A nanobody against the strand surface of a DUF38 domain

A tryptophan lies among the strands of this DUF38 domain-containing protein from Caenorhabditis brenneri, offering a broad ring to an approaching binder. A tyrosine and several aliphatic side chains lie nearby, with charged residues around them. All structures and binding effects described here are model predictions, and experiments might show something different.

Target sequence: MSPFLTKFEYALRSLKHQIAVQTLMIRPEHPDHVLAILPYLRPGYLEDILIDDGRVKADWKSDENVRKVEQIMQLDQWKQAEELYLQESLDMFPDEVFVQFKKYWILALSLSENQLTRIGFMFAESPIFEHCEFVVEGHDNYHLISSIGVPGPPAGIYRRVRHLMIPNTDKLLIFKVSGGEIKIDKQTRDIQ

Starting nanobody: DVQLQESGGGSVQAGGSLTLSCTASGLRLGSRTLGWYRQAPGKERELIATINFWLYTNYKDSVQGRFIITRDNTGDNTKSTVTLQMNRLKPEDTAVYYCNTEGSSGGEQTWGQGTRVTVSS

A model of the two together, with the target as the first chain:
Amino acid sequence: MSPFLTKFEYALRSLKHQIAVQTLMIRPEHPDHVLAILPYLRPGYLEDILIDDGRVKADWKSDENVRKVEQIMQLDQWKQAEELYLQESLDMFPDEVFVQFKKYWILALSLSENQLTRIGFMFAESPIFEHCEFVVEGHDNYHLISSIGVPGPPAGIYRRVRHLMIPNTDKLLIFKVSGGEIKIDKQTRDIQ
Amino acid sequence: DVQLQESGGGSVQAGGSLTLSCTASGLRLGSRTLGWYRQAPGKERELIATINFWLYTNYKDSVQGRFIITRDNTGDNTKSTVTLQMNRLKPEDTAVYYCNTEGSSGGEQTWGQGTRVTVSS
């Protein structure tokens, strides 16, 4: 952690009152960089969190850092936010992050069908999930949803659509693909 | 709530160009996918172009290569200006053009009066 971030954490601790922040945008090189800021923000005000890739090879998947990421994910400030933005940072978090927010905005260099399927099941299990948008670099992302759910009707500019029914509910997930963009929405089923 | 205001419509001869503008405010981190829709006389409203926070764009086939959507997030994180540059206009592009968010999840989708584009042959 840089000397600047250590001084910044000390300044946050010295305040008589936690700062009310609506939006946190951070490019962490290590989970400690998030832990130096997030716990010191006033709970109840943080709505949007953007995590960018710090481009330093901290091993986010080491046993120690996995525990620190889990610690971040248990903070009230984290859990009460509504939207998560992942800018080339998808792999910093375990799949369990996908039950914690209403909306997700993800820029990914790559995304496998297996990874998208796991994330989709987490969205299906989440009682609060509403919307996710991936932008994935690559030429043909239609294969990413080829085995999930059943085909749905085309939707405007989206040429591939899949419907995943959520068991024991009147809800479904709608997956839509156009080029490098994948949209996932939770909707209530139409009555047949 | 998101507030959207369209401008830039007008009349132009076929082959001409127009630039539409949309000022969007009340965005969450500037992240919402914004789109241009159009409604020709007697037709359904159709989505023709989108741009998201990451500046990724999608176009309906009928406008691909002629229309360019851009987004400028300068200023605070809750505001965006979205522009639709329309080139090589055809009479079939005559419509009322609307700017709005794209998506089925989020607040109620409200339509303004739009901005009219007329392309004469």

Numbering runs sequentially along each chain, without an antibody scheme. At the start, the binder's R28 pairs with the target's E47, D48, E82 and E83, while its CDR2 lies across the target's W105 and V135. Each variant is compared with the baseline, the best design so far, and all mutations are in the binder.

The first variant combines S31->T in CDR1 with N52->P in CDR2. S31 hydrogen-bonds to the target's Y85 and touches W105, while N52 hydrogen-bonds to E133. The modelled interaction gets much weaker, and no reliable pose emerges. Proline removes a polar side chain and constrains the backbone, which may disturb CDR2, though threonine could share the blame.

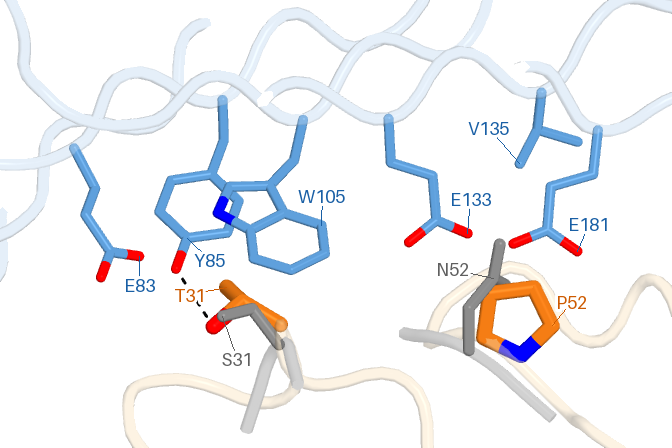
S31->T and N52->P near Y85, W105 and E133, with old side chains in gray, new ones in orange and target residues in blue. In every panel, a dashed line is a polar contact in that particular model; some don't hold up in repeat predictions, and the text doesn't count them.

W54->Y and Y56->I alter two CDR2 aromatics. W54 covers a target patch that includes Y85, W105, L107 and V135, and Y56 rests on V135, G180 and E181. Predicted binding is about unchanged, so the baseline stays. The binder shifts, with Y54 hydrogen-bonding to the target's E88 and I56 reaching G138 and H139. These gains may offset the loss of R28's salt bridges to E47 and E82.

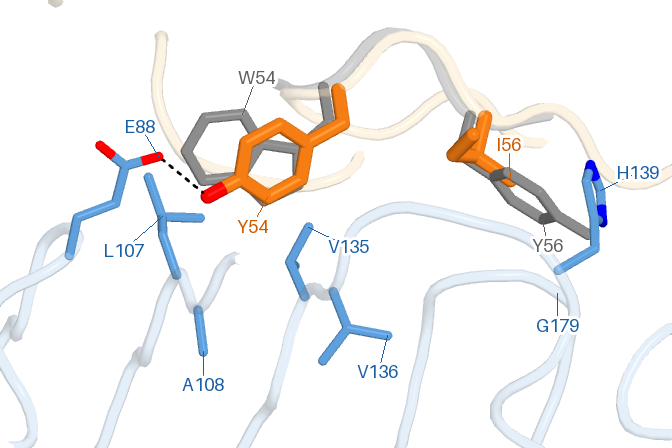
W54->Y and Y56->I in superposition, near the target's E88, V135 and H139.

The next variant makes S31->R, W54->H and Y56->V, replacing the serine on the target's Y85 and the same two aromatics. Together they are expected to help, and all three enter the baseline. In a shifted pose, R31 forms a salt bridge with the target's D52 and lies along Q87, W105 and L107, despite the nearby positive charges of R27 and R55. H54 meets L107, V136 and E137, while V56 sits against G138, H139, G179 and G180. Arginine's reach and valine's fit against glycines are plausible benefits, but neither is tested alone.

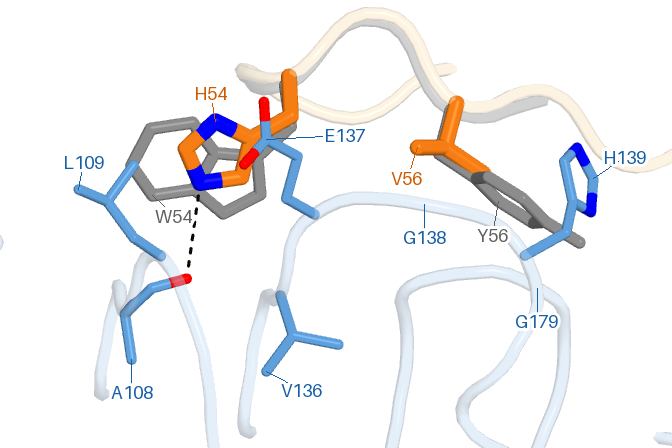
W54->H and Y56->V in superposition, near the target's V136, E137, G138 and H139.

R31->A, F53->W and V56->H replace the arginine paired with the target's D52, a phenylalanine on L107 and the valine against the glycines. The result is a far weaker modelled interaction. As the pose moves, A31 touches only Y85, W53 grazes L107 and H56 meets E137 and H139. The binder's N52 loses its hydrogen bonds to the backbone of V136 and G180, suggesting that CDR2 is poorly seated.

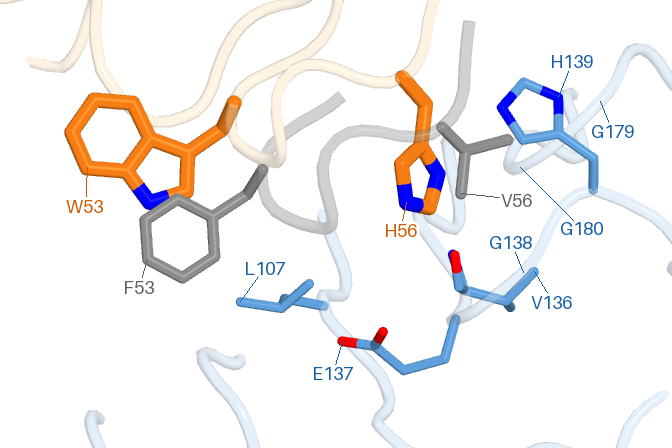
V56->H and F53->W near the target's L107, E137 and H139.

V56->Y is paired with S105->D in CDR3, where the serine only brushes the target's H131. This combination is expected to hurt badly. Y56 keeps G179 and G180 but leaves G138 and H139, and D105 finds no lasting partner. The binder's N52 again loses both bonds to the target backbone, perhaps because the larger ring displaces the loop.

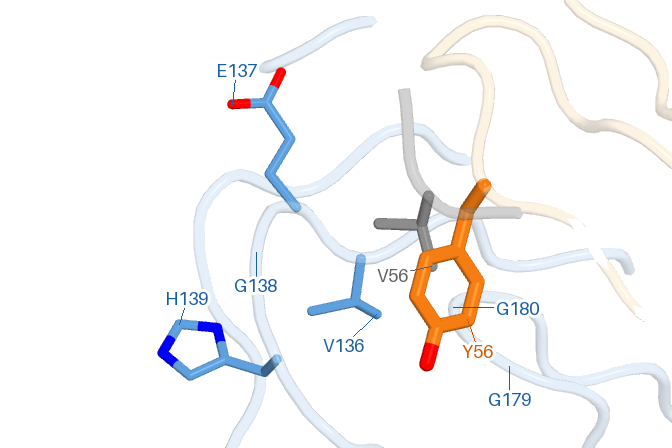
V56->Y near the target's G138, H139, G179 and G180.

V56->I enlarges the valine against the target's glycines, and Y59->R replaces a residue with a backbone hydrogen bond to the target's R159. Predicted binding falls sharply, leaving no dependable pose. Crowding at position 56 or repulsion between the arginines is conceivable, but there are no contacts to settle the matter.

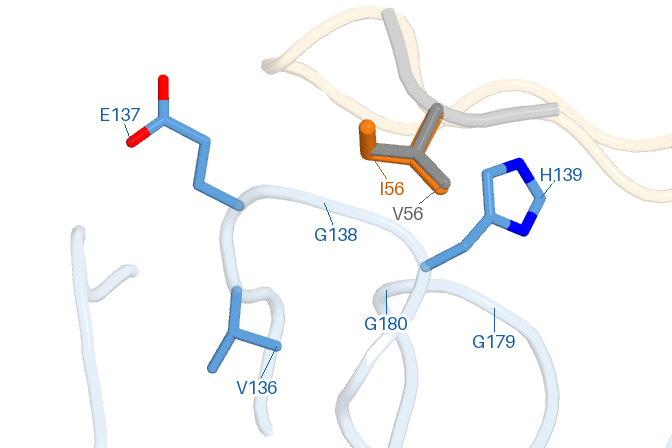
V56->I in superposition, near the target's G138, H139 and G179.

In CDR1, R31->I and R32->E remove two arginines that both lie on the target's W105. The modelled interaction gets weaker. I31 packs against Y85 and W105 but cannot replace the salt bridge to D52, and E32 makes no stable contact. An acid is probably a poor substitute for arginine beside an aromatic ring.

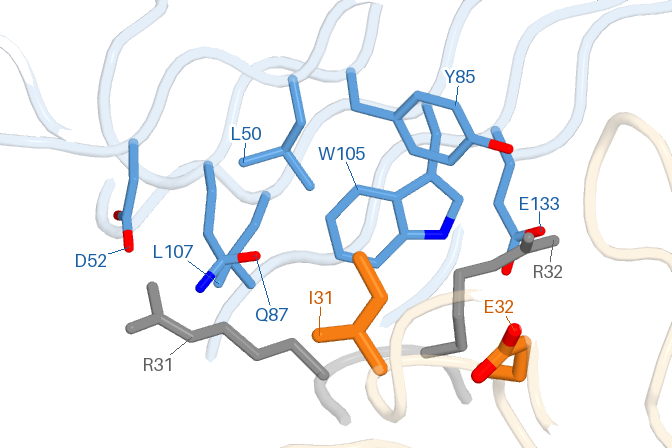
R31->I and R32->E near the target's D52, Y85 and W105.

Y59->R returns with G103->S and S104->F in CDR3. Y59 makes the backbone bond to the target's R159, while G103 grazes K183 and S104 grazes H131 and K183. The set is expected to hurt. R59 preserves its bond, S103 remains marginal and F104 gains packing on H131 and K183. The binder's T57 loses a backbone bond to H139, but the contacts otherwise explain little.

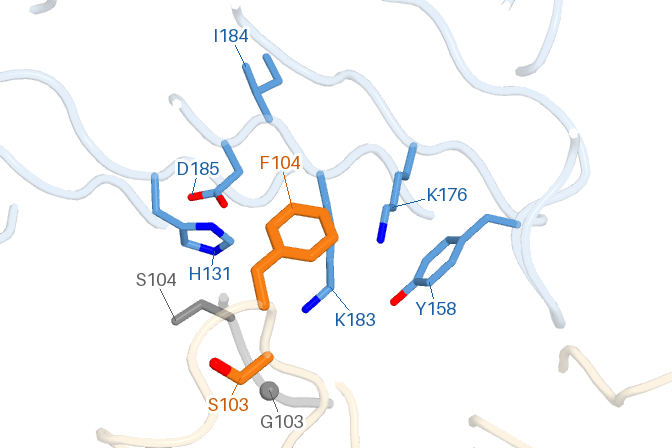
S104->F and G103->S near the target's H131 and K183.

R31->S and V56->Y restore two starting residues, replacing the side chains on the target's D52 and its glycines. The modelled interaction weakens greatly. The binder shifts, with S31 back on Y85, Y56 back on V135, G180 and E181, and R28 regaining salt bridges. Since H54 is retained, histidine alone apparently does not account for the earlier gain, and R31, V56 or both probably matter.

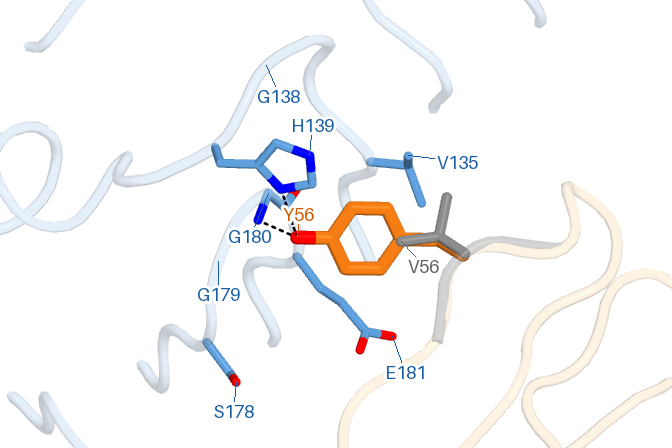
V56->Y in superposition, near the target's V135, G180 and E181.

R31->K, T50->M and N58->Q change the partner of the target's D52, a threonine on I157 and an asparagine bonded to the backbone of G179. A large loss of binding is predicted, with no convincing pose. Lysine keeps the charge and glutamine keeps the amide, so side-chain length and shape may matter, although methionine could also be responsible.

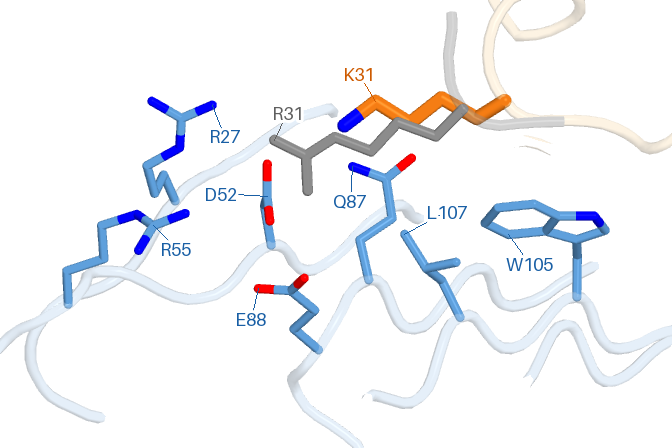
R31->K near the target's D52, Q87 and W105.

Another variant combines R32->Y, H54->F and G107->S. The old residues touch the target's W105, its L107, V136 and E137, and, faintly, its K103, respectively. These mutations are expected to hurt considerably. The pose shifts and F54 settles on the patch around W105, L107 and V135, but Y32 and S107 hold no steady contacts and R31 leaves D52. The aromatic packing seems insufficient to cover those losses.

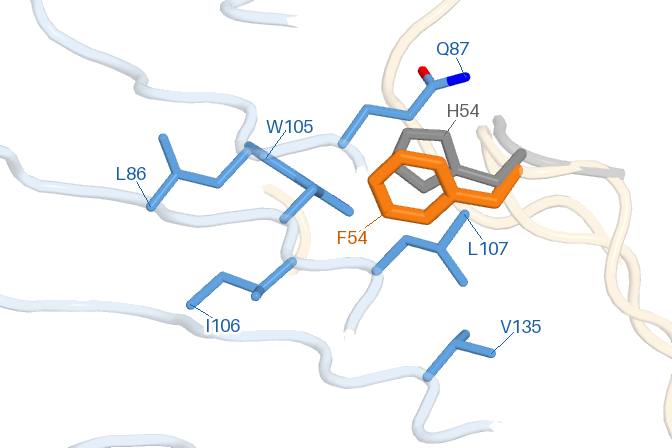
H54->F in superposition, near the target's W105, L107 and V135.

R31->P accompanies T57->I and N58->S. Besides the arginine paired with the target's D52, this changes a threonine whose backbone bonds to H139 and an asparagine resting on S178 and G179. The modelled interaction becomes much weaker. P31 touches Q87 and L107 without a salt bridge, I57 only skims G179, and S58 keeps the bond to G179 but loses the packing. Both loops appear to give up useful contacts.

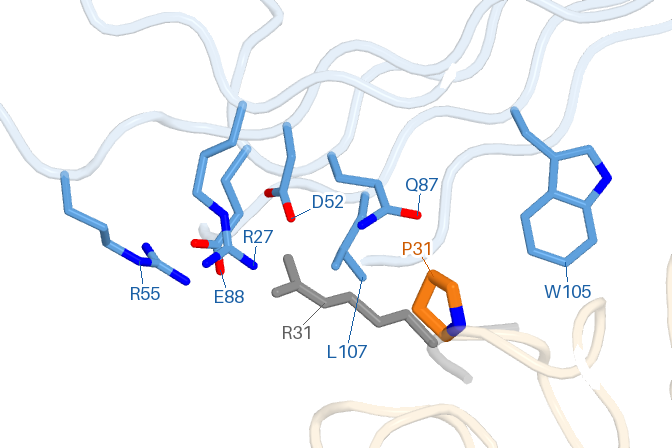
R31->P near the target's D52, Q87 and L107.

R31->L and V56->I revisit the contacts with the target's D52 and glycines, while G106->S changes a residue whose backbone bonds to K103. Predicted binding drops steeply. L31 packs on and makes a backbone bond to W105, I56 keeps valine's partners, and S106 loses steady contact. The binder's N52 and H54 both lose contact with V136, so the cost may be spread over several loops.

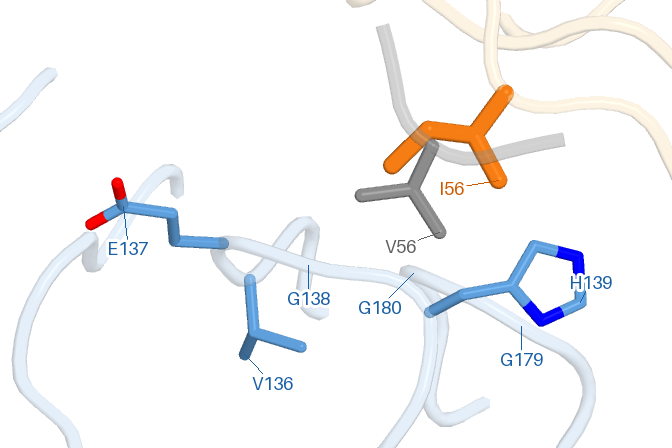
V56->I near the target's V136, G138, H139 and G180.

T50->H, N52->T and G106->D replace residues touching, respectively, the target's I157, its V135, V136 and G180, and its K103. The modelled interaction holds about level, and the baseline is kept. H50 adds packing on Y158 and hydrogen bonds to S178 and E181. T52 packs on V135 and G180 without asparagine's hydrogen bonds, and D106 has no steady partner. Gains and losses seem to cancel.

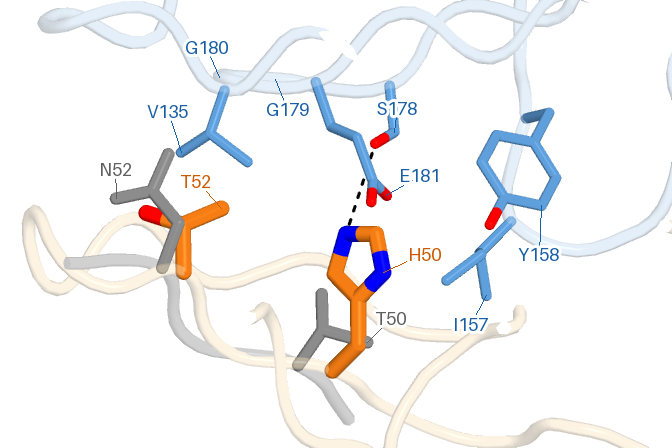
N52->T and T50->H near the target's V135, Y158, S178 and E181.

H54->W and S105->D change the histidine on the target's L107, V136 and E137 and the serine brushing H131. The modelled interaction gets stronger, and both mutations join the baseline. The pose shifts, with W54 covering W105, I106, L107 and V135 and hydrogen-bonding to Q87. The binder's R28 recovers salt bridges to E47 and E82, while R31 trades D52 for D48 and leaves the repulsive neighborhood of R27. D105 packs on H131, though close to the like-charged E133. Tryptophan's broad ring and donor nitrogen offer a likely explanation, but aspartate may contribute.

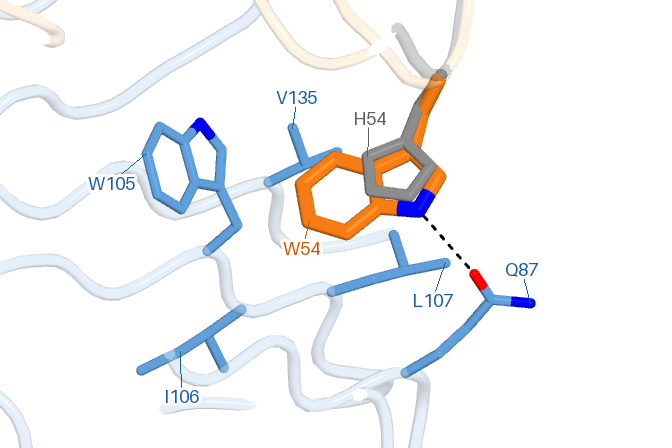
H54->W in superposition, near the target's Q87, W105, L107 and V135.

R31->L and T33->I make CDR1 more hydrophobic. R31 now engages the target's D48 and Y85, and T33 lies at the edge of E133, E181 and K183. The pair is expected to hurt severely, and no trustworthy pose is found. Leucine cannot form the salt bridge, and isoleucine probably suits its charged surroundings poorly.

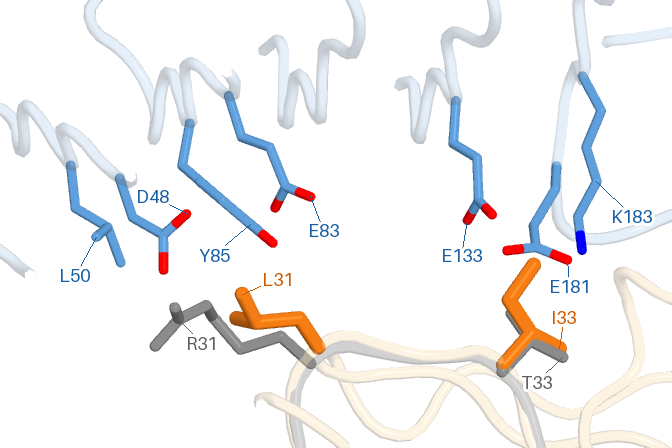
R31->L and T33->I in superposition, near the target's D48, Y85, E133 and K183.

W54->I and N58->Y replace the ring on the target's W105 patch and an asparagine hydrogen-bonded to S178, E181 and the backbone of G180. The modelled interaction is far weaker, with no settled pose. Isoleucine offers less surface and no side-chain donor, while tyrosine may be too bulky for asparagine's polar network.

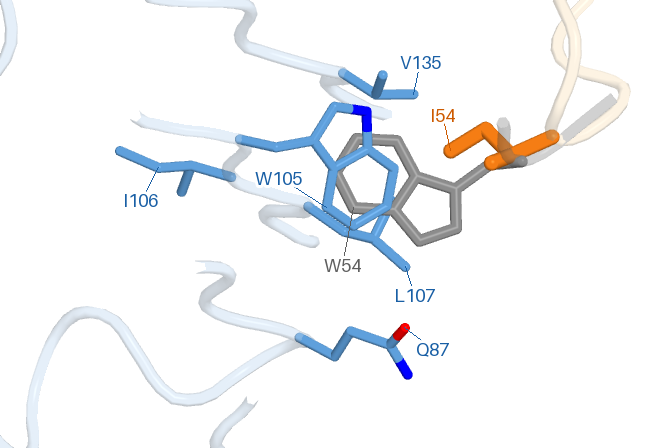
W54->I near the target's Q87, W105, L107 and V135.

The best design overall carries S31->R, Y56->V and S105->D, with position 54 back to tryptophan. It is predicted to bind far better than the starting nanobody, and its interface is modelled with confidence.

Final nanobody: DVQLQESGGGSVQAGGSLTLSCTASGLRLGRRTLGWYRQAPGKERELIATINFWLVTNYKDSVQGRFIITRDNTGDNTKSTVTLQMNRLKPEDTAVYYCNTEGSDGGEQTWGQGTRVTVSS

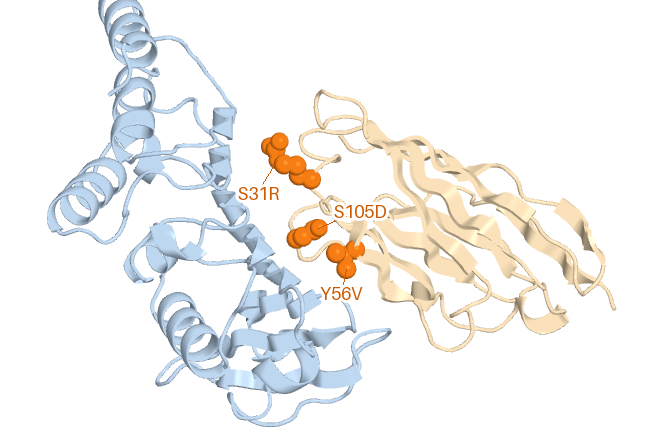
The whole final complex, with the target in pale blue, the binder in pale orange and side chains that differ from the start as orange spheres.

For this target, the predictions favor positive charge in CDR1 beside aromatic packing in CDR2. The binder's R28, R31 and R32 meet the acidic cluster of E47, D48, E82 and E83, and the latter two arginines also hydrogen-bond to Y85. F53 covers the target's L50 and Y85, tryptophan at 54 suits the patch around W105, and a compact valine at 56 fits against V135 and G180. Asparagines at 52 and 58 supply hydrogen bonds around the target's E181. The binder's D61 and E102 pair with R159 and K183, while the value of its D105 remains uncertain.

The predictions disfavor combinations that remove arginine at 31 or 32, enlarge V56, replace N58 or put proline in these loops. Extra hydrophobic contact is not expected to help when polar contacts are lost with it. Because every variant carries several mutations, these preferences are firmer for the combinations than for any single residue.